# Shaping a minibinder against the flagellar protein FliJ

The target, flagellar FliJ protein from Roseovarius: MYRSEAARMQALLVDERRLRAELRQIEEVRFAARDVPDSRLQGYREIGADLTWQGWIGRSKANLHADLARVLGRKGQVSNLLRRAYGKYLAATELLQDQDRAYGQRSMKQQHDLLEELGRLKRAQETAGD

The starting design, an 86-residue minibinder: SNGGDDDLDDALIELAKAKYQRILPGIFRSADEAIASILRVADANDGDGEISDAAVEGIAAVQPLALELMHKAVSSYEDEVEEIRS

This is the structural model for those sequences.
Amino acid sequence: MYRSEAARMQALLVDERRLRAELRQIEEVRFAARDVPDSRLQGYREIGADLTWQGWIGRSKANLHADLARVLGRKGQVSNLLRRAYGKYLAATELLQDQDRAYGQRSMKQQHDLLEELGRLKRAQETAGD
Amino acid sequence: SNGGDDDLDDALIELAKAKYQRILPGIFRSADEAIASILRVADANDGDGEISDAAVEGIAAVQPLALELMHKAVSSYEDEVEEIRS
Repeated sequence: MYRSEAARMQALLVDERRLRAELRQIEEVRFAARDVPDSRLQGYREIGADLTWQGWIGRSKANLHADLARVLGRKGQVSNLLRRAYGKYLAATELLQDQDRAYGQRSMKQQHDLLEELGRLKRAQETAGD
Repeated sequence: SNGGDDDLDDALIELAKAKYQRILPGIFRSADEAIASILRVADANDGDGEISDAAVEGIAAVQPLALELMHKAVSSYEDEVEEIRS
């Protein structure tokens, strides 16, 4: 379960990076169009190329933002699953500590190993929580 | 002015405007379709980072081409207007 959610988070991070790169690329194309000499601007306006270009840029950006919003929503869902699993792990750890009080102390190593694993989960959650 | 001749030139220029106004959306629709096709291929090969990088590069090639075709359409319009007025 944890490995499949971590793999899913990694795929979402790849998708997010791609979509942000595409947004940067479309801004570069928008800035390149600003180099049109003033002497040619009238022809652009007469056939509506300026408005058609602006509409295409705006529509392309809106589509990319919608896709990014979907990826960020999925990231939030996976992050919440990881956070809930972390909370259940902490609750189970507290129950084990309560049982250890009743029986005397079990291996300190087991508790240390558990805390190390929680640290790994927390780092993974922090990566997911952009 | 040459009333009739100037009116004919103006009518021909308006037809040229309408012609190139119709061409521009087609250029950008074709670009949108190419980008959608690249993304469909990338999604079919999910989990392959190399294909994702190729998709970004392919989209990067389509967008400047659409801009270049827009510039050509404006130049063709300007040439047509020049010919009408000459």

The site is mostly helical. One stretch of the target, from A11 to A33, presents charged and polar residues such as R18, E22 and Q25. Another, from R40 to S60, includes I47, A49 and the aromatic rings of Y44, W53 and W56.

Every structure and every effect on binding described here comes from computation, not from experiment. Each round is compared with the template, the best design so far. The first template is the starting design, which has no reliably modelled position on FliJ.

## 1. What does K17T/Y20M/Y77F do?

Prediction: It scores below the template.

The binder gives up a positive charge and both tyrosine hydroxyls. Neither design docks convincingly, so contacts cannot explain the drop.

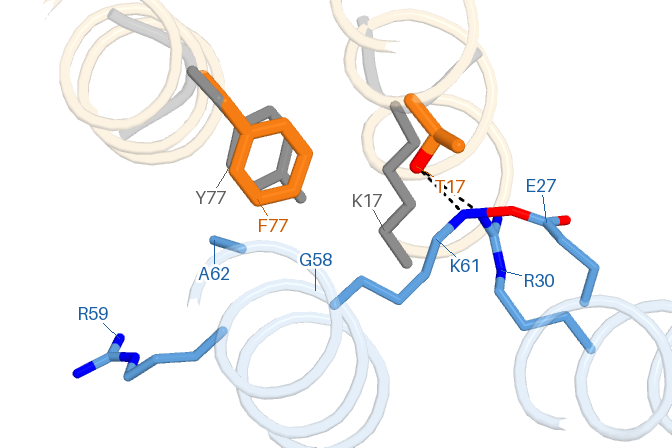
Y77F and K17T near target R30, R59 and K61, with the old binder laid onto the new pose, old side chains gray, new ones orange and target residues blue. Throughout, dashed lines are the polar contacts of just the one model drawn; the discussion ignores those that don't recur across predictions.

## 2. How does E78F fare?

Prediction: The substitution is roughly neutral, and the template stays.

An aromatic ring replaces an acid on binder helix 2, and the binder's placement remains uncertain.

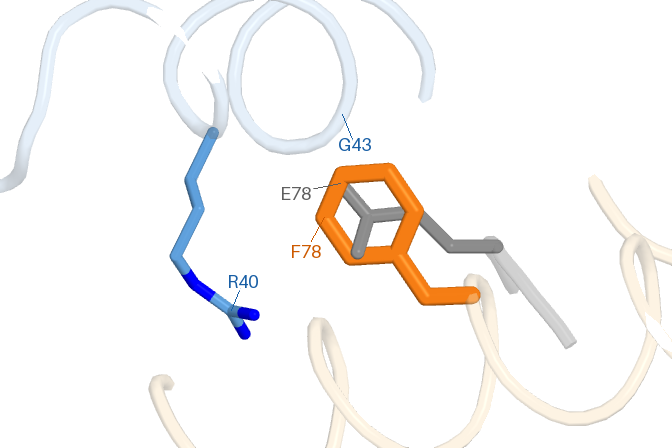
E78F with target R40 and G43.

## 3. What is the effect of I59V?

Prediction: It scores far above the template and takes its place.

With one carbon fewer on helix 2, the binder now adopts a well-defined pose, with V59 against target E22. Valine may fit beside the glutamate's carbon chain where isoleucine's shape does not, though there is no reliable earlier pose to compare.

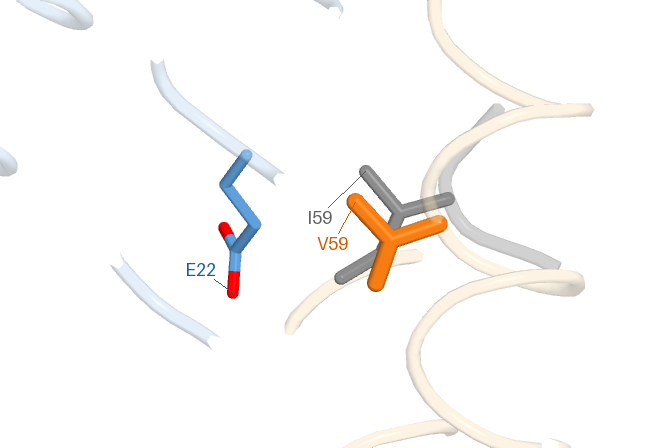
I59V beside target E22.

## 4. What happens with L39E/Q63E/A73L?

Prediction: The combination is predicted to weaken binding greatly.

In the template, binder L39 rests on target R18, Q63 lies against target I26 and W56, and A73 grazes target I47. The variant has no dependable pose. Burying a charge at 63 could be costly, but its effect cannot be separated from the others.

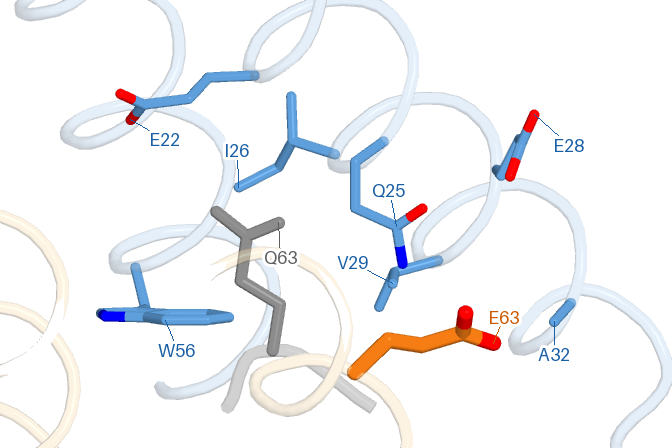
Q63E laid onto the template's pose, near target I26, V29 and W56.

## 5. How does Q21K compare?

Prediction: It scores far below the template.

Q21, on binder helix 1, hydrogen-bonds to the backbone of target E46 and touches target I47. With lysine, docking becomes uncertain, suggesting that this particular template depends on the amide's hydrogen bond.

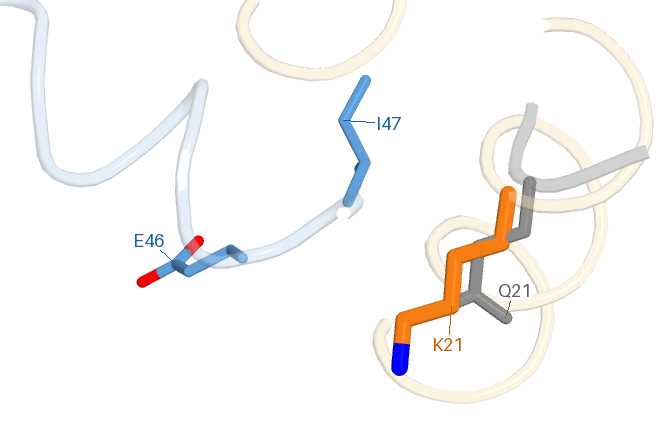
Q21K with target E46 and I47.

## 6. What does S52K/A60Y/M70V do?

Prediction: The set is predicted to be deleterious.

The binder sits differently. Its residue 52 now brushes target V71 instead of V14, and residue 60 moves from target Q25 to L68. Binder M70 nestles against target A49 and W53, which the shorter valine hardly reaches. Added bulk at 60 and lost reach at 70 may both contribute.

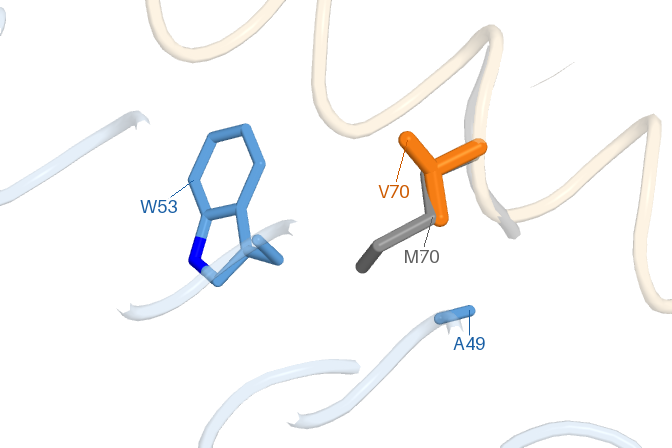
M70V near target A49 and W53, with the old binder laid onto the new pose.

## 7. What about M70I?

Prediction: It is predicted to weaken binding sharply.

The binder no longer docks reliably. Isoleucine is also hydrophobic, but it branches near the backbone and probably cannot follow methionine's path to target A49 and W53.

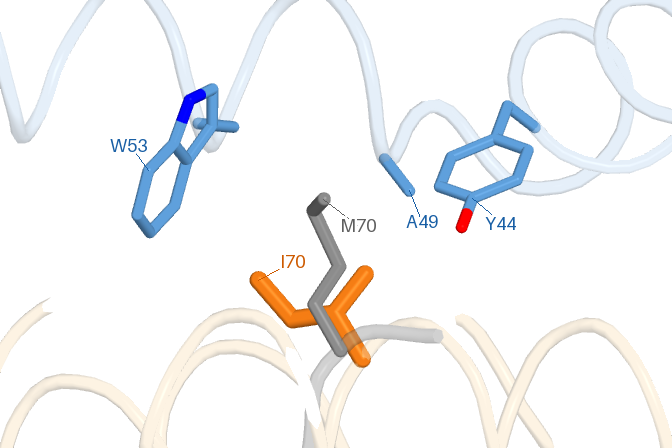
M70I among target Y44, A49 and W53.

## 8. How does P64F/V74D/Y77M fare?

Prediction: This variant scores far below the template.

Along binder helix 2, P64 meets target V29, V74 fits against target G43, Y44 and I47, and Y77 hydrogen-bonds to target E46. The substitutions add bulk, put a charge in a nonpolar patch and remove a hydroxyl. Any of these might explain why no clear pose remains.

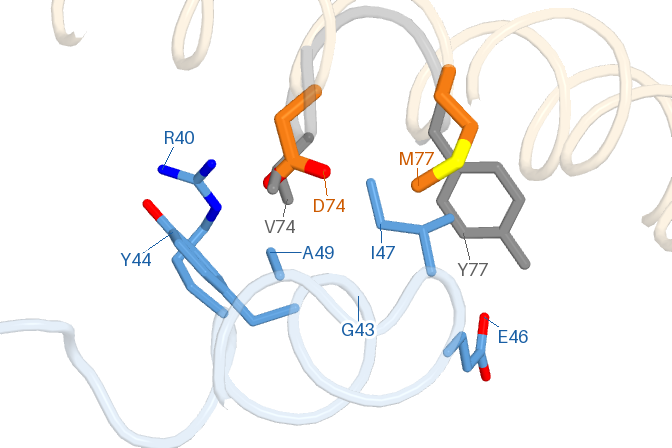
V74D and Y77M laid onto the template's pose, near target Y44, E46 and I47.

## 9. What is the effect of V59H?

Prediction: Histidine scores below valine.

Binder H59 keeps the contact with target E22 and also reaches Q25. Touching more does not help here, perhaps because a polar ring fits less neatly than a small aliphatic group.

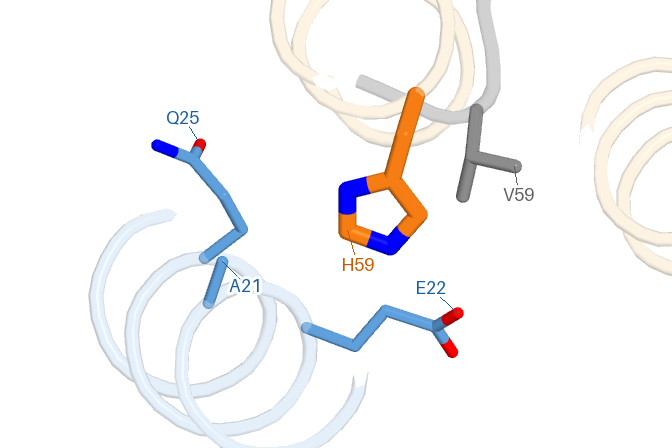
V59H with target A21, E22 and Q25.

## 10. What happens with L8D?

Prediction: It is predicted to weaken binding.

Neither side chain at binder position 8 touches FliJ consistently, yet binder V56 loses its contact with target R18. The effect is presumably indirect, since aspartate supports a helix less well than leucine.

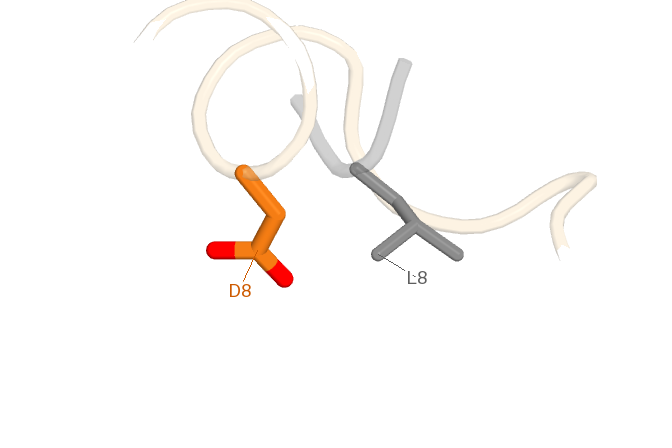
L8D, with no target residue close enough to be drawn.

## 11. How does Y20R/L24S/F28D compare?

Prediction: The trio is predicted to be strongly deleterious.

These positions form a hydrophobic stripe on binder helix 1. Y20 covers target I47, L24 meets target I47 and A49, and F28 lies against target T52, W53 and W56. Making the stripe polar probably removes the benefit of burying that surface, and the pose becomes uncertain.

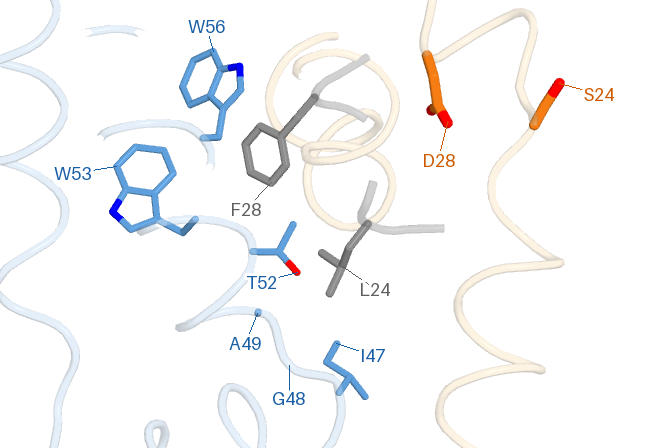
F28D and L24S laid onto the template's pose, near target I47, A49, W53 and W56.

## 12. What does H71Y do?

Prediction: It scores below the template.

Binder H71 both touches and hydrogen-bonds to target Y44. The longer tyrosine instead bonds to the backbone of target A33 and leans on V36, apparently a poorer exchange. Contact with target G43 also passes from binder V74 to Y77.

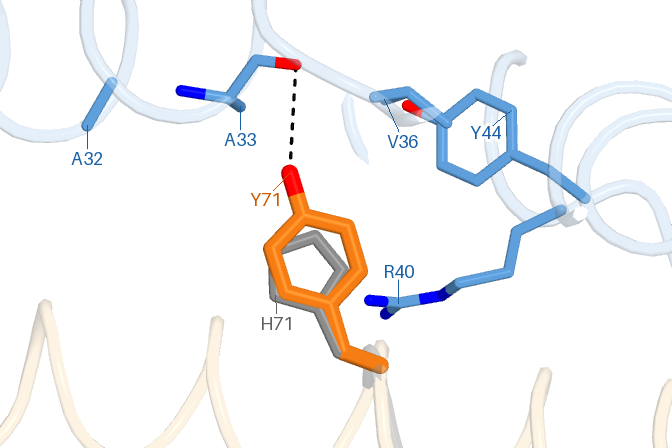
H71Y among target A33, V36 and Y44.

## 13. What about F28L/S52L/M70L?

Prediction: Together they are predicted to weaken binding greatly.

Binder F28 and M70 both contact target W53, while S52 only skims target V14. The variant cannot be placed with confidence. Reshaping both partners of W53 at once is a plausible cause, but no substitution is isolated.

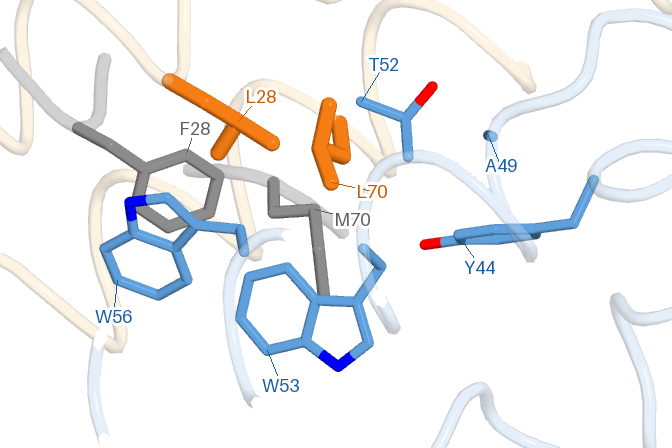
F28L and M70L near target A49, T52, W53 and W56.

## 14. How does D32N fare?

Prediction: The amide scores below the acid.

Both hydrogen-bond to target W56. Binder A31 and A66 gain contact with that tryptophan, while binder L67 leaves target A33. A carboxylate may accept the indole's hydrogen bond better, though the contacts do not settle this.

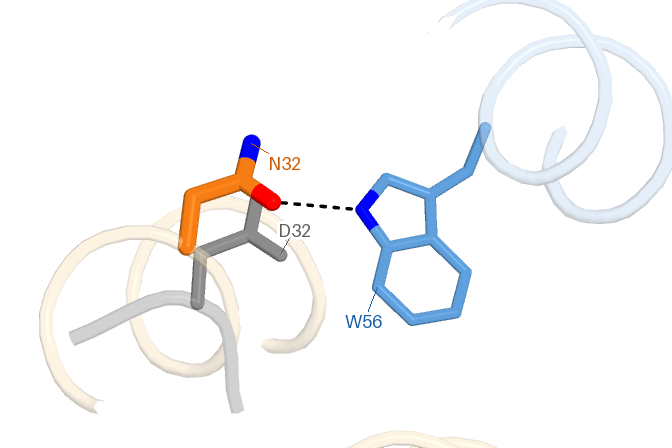
D32N beside target W56.

## 15. What is the effect of L24W/M70Y/V74Q?

Prediction: The combination scores far below the template.

Binder L24, M70 and V74 cluster around target I47 and A49. Two large rings and a polar amide probably overfill this nonpolar region, and no convincing pose emerges.

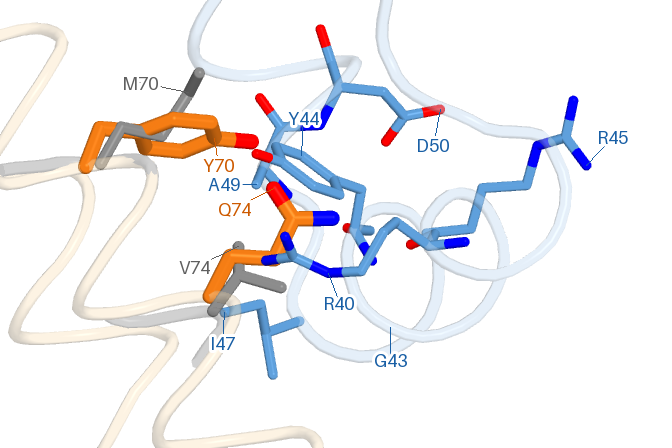
M70Y and V74Q laid onto the template's pose, near target Y44, I47 and A49.

## 16. What happens with L24V/H71F/V74P?

Prediction: The set is predicted to be highly deleterious.

Docking is unreliable. Valine shortens the reach toward target I47 and A49, phenylalanine cannot keep histidine's hydrogen bond to target Y44, and proline may distort binder helix 2. Their separate costs are unknown.

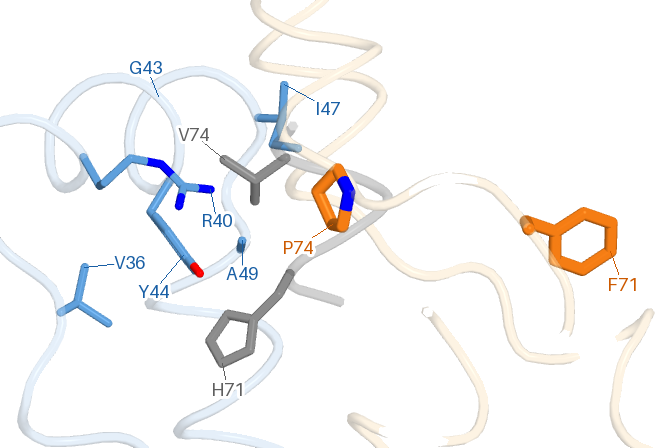
H71F and V74P laid onto the template's pose, near target G43, Y44 and I47.

## 17. How does V74I compare?

Prediction: Isoleucine scores far below valine.

One extra carbon leaves the binder without a clear pose. Its V74 sits against target G43, Y44 and I47, and because glycine lets helices approach closely, there may be no room to spare.

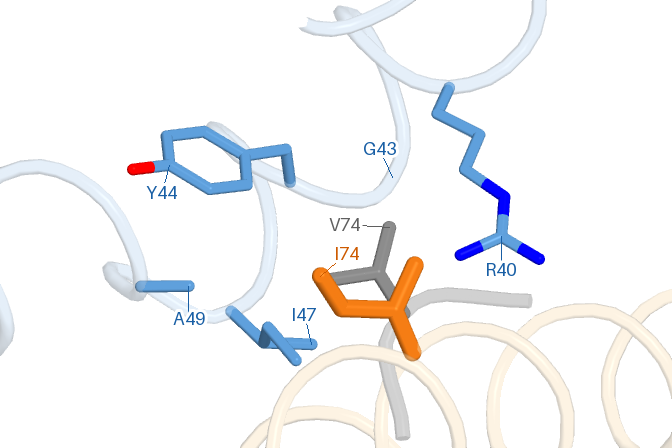
V74I with target G43, Y44 and I47.

## 18. What does Q21K/L39H/D46P do?

Prediction: It is predicted to strengthen binding greatly and becomes the template.

Binder K21 still touches target I47 but lacks glutamine's bond to the E46 backbone. Binder residue 39 switches from target R18 to E22, where histidine adds a hydrogen bond that leucine cannot offer. In the binder's loop, P46 brushes target A11, whereas D46 has no lasting contact.

Elsewhere, binder D43 gains a salt bridge to target R18, and binder V56 gains contact with target A21 and a backbone hydrogen bond to Q25. Binder L67 loses target V29. Since Q21K alone is strongly deleterious in round 5, L39H, D46P or both probably drive the gain through this new polar network.

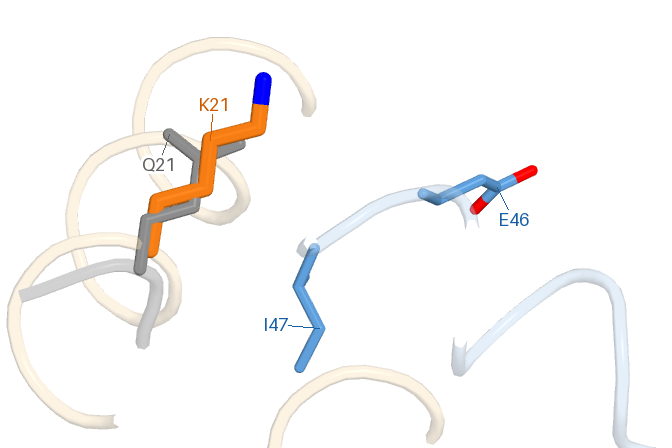
Q21K near target E46 and I47.

## 19. How does F28L/V56F/H71L fare?

Prediction: It scores about level with the template, which is retained.

Binder L28 keeps phenylalanine's target partners, T52, W53 and W56. Binder L71 still touches target Y44, without the hydrogen bond. Binder F56 spreads over target A21, E22 and Q25, giving up the R18 contact and the backbone bond to Q25, and binder D43 loses its salt bridge. New packing by binder D32, Q63 and M70, on target W56, V29 and T52 respectively, may offset these losses.

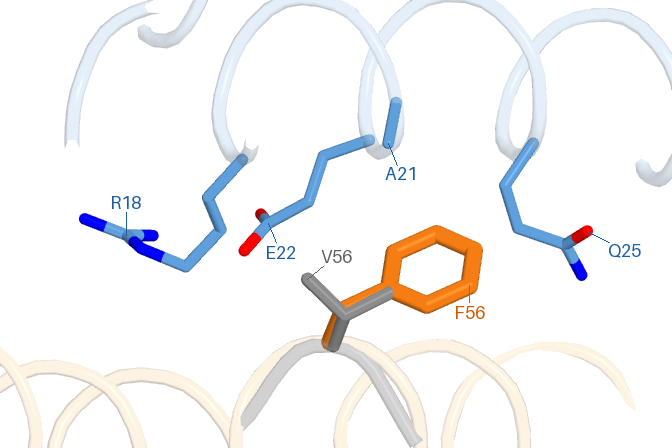
V56F with target R18, A21, E22 and Q25.

## What does FliJ want from a binder?

The best design overall carries Q21K/L39H/D46P/I59V, scores far above the start and has a confidently modelled interface.

Its sequence: SNGGDDDLDDALIELAKAKYKRILPGIFRSADEAIASIHRVADANPGDGEISDAAVEGVAAVQPLALELMHKAVSSYEDEVEEIRS

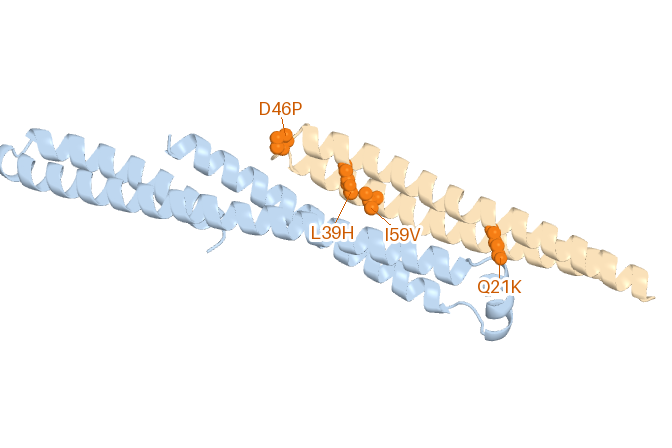
The whole final complex, with the target pale blue, the binder pale orange and side chains that differ from the start as orange spheres.

The predictions favor a closely fitted hydrophobic core, with binder Y20, L24, F28, M70 and V74 covering the target from G43 to W56. Single substitutions argue most clearly for flexible methionine at 70 and compact valine at 74, along with valine at 59, opposite target E22. Leucine can serve at 28 in at least one combination.

Around that core, they favor matched polar partners: binder D32 for target W56, and binder H71 for target Y44. The best design also pairs its H39 and D43 with target E22 and R18, its Y77 with target E46, and its S75 and E78 with target R40, though these pairings are not tested individually.

The predictions argue against isoleucine at binder positions 59, 70 and 74, combinations that bring charge or large rings into the core, and aspartate at 8, even though it lies outside the interface. Lysine at 21 fares well only alongside H39 and P46, so it is best judged with its partners.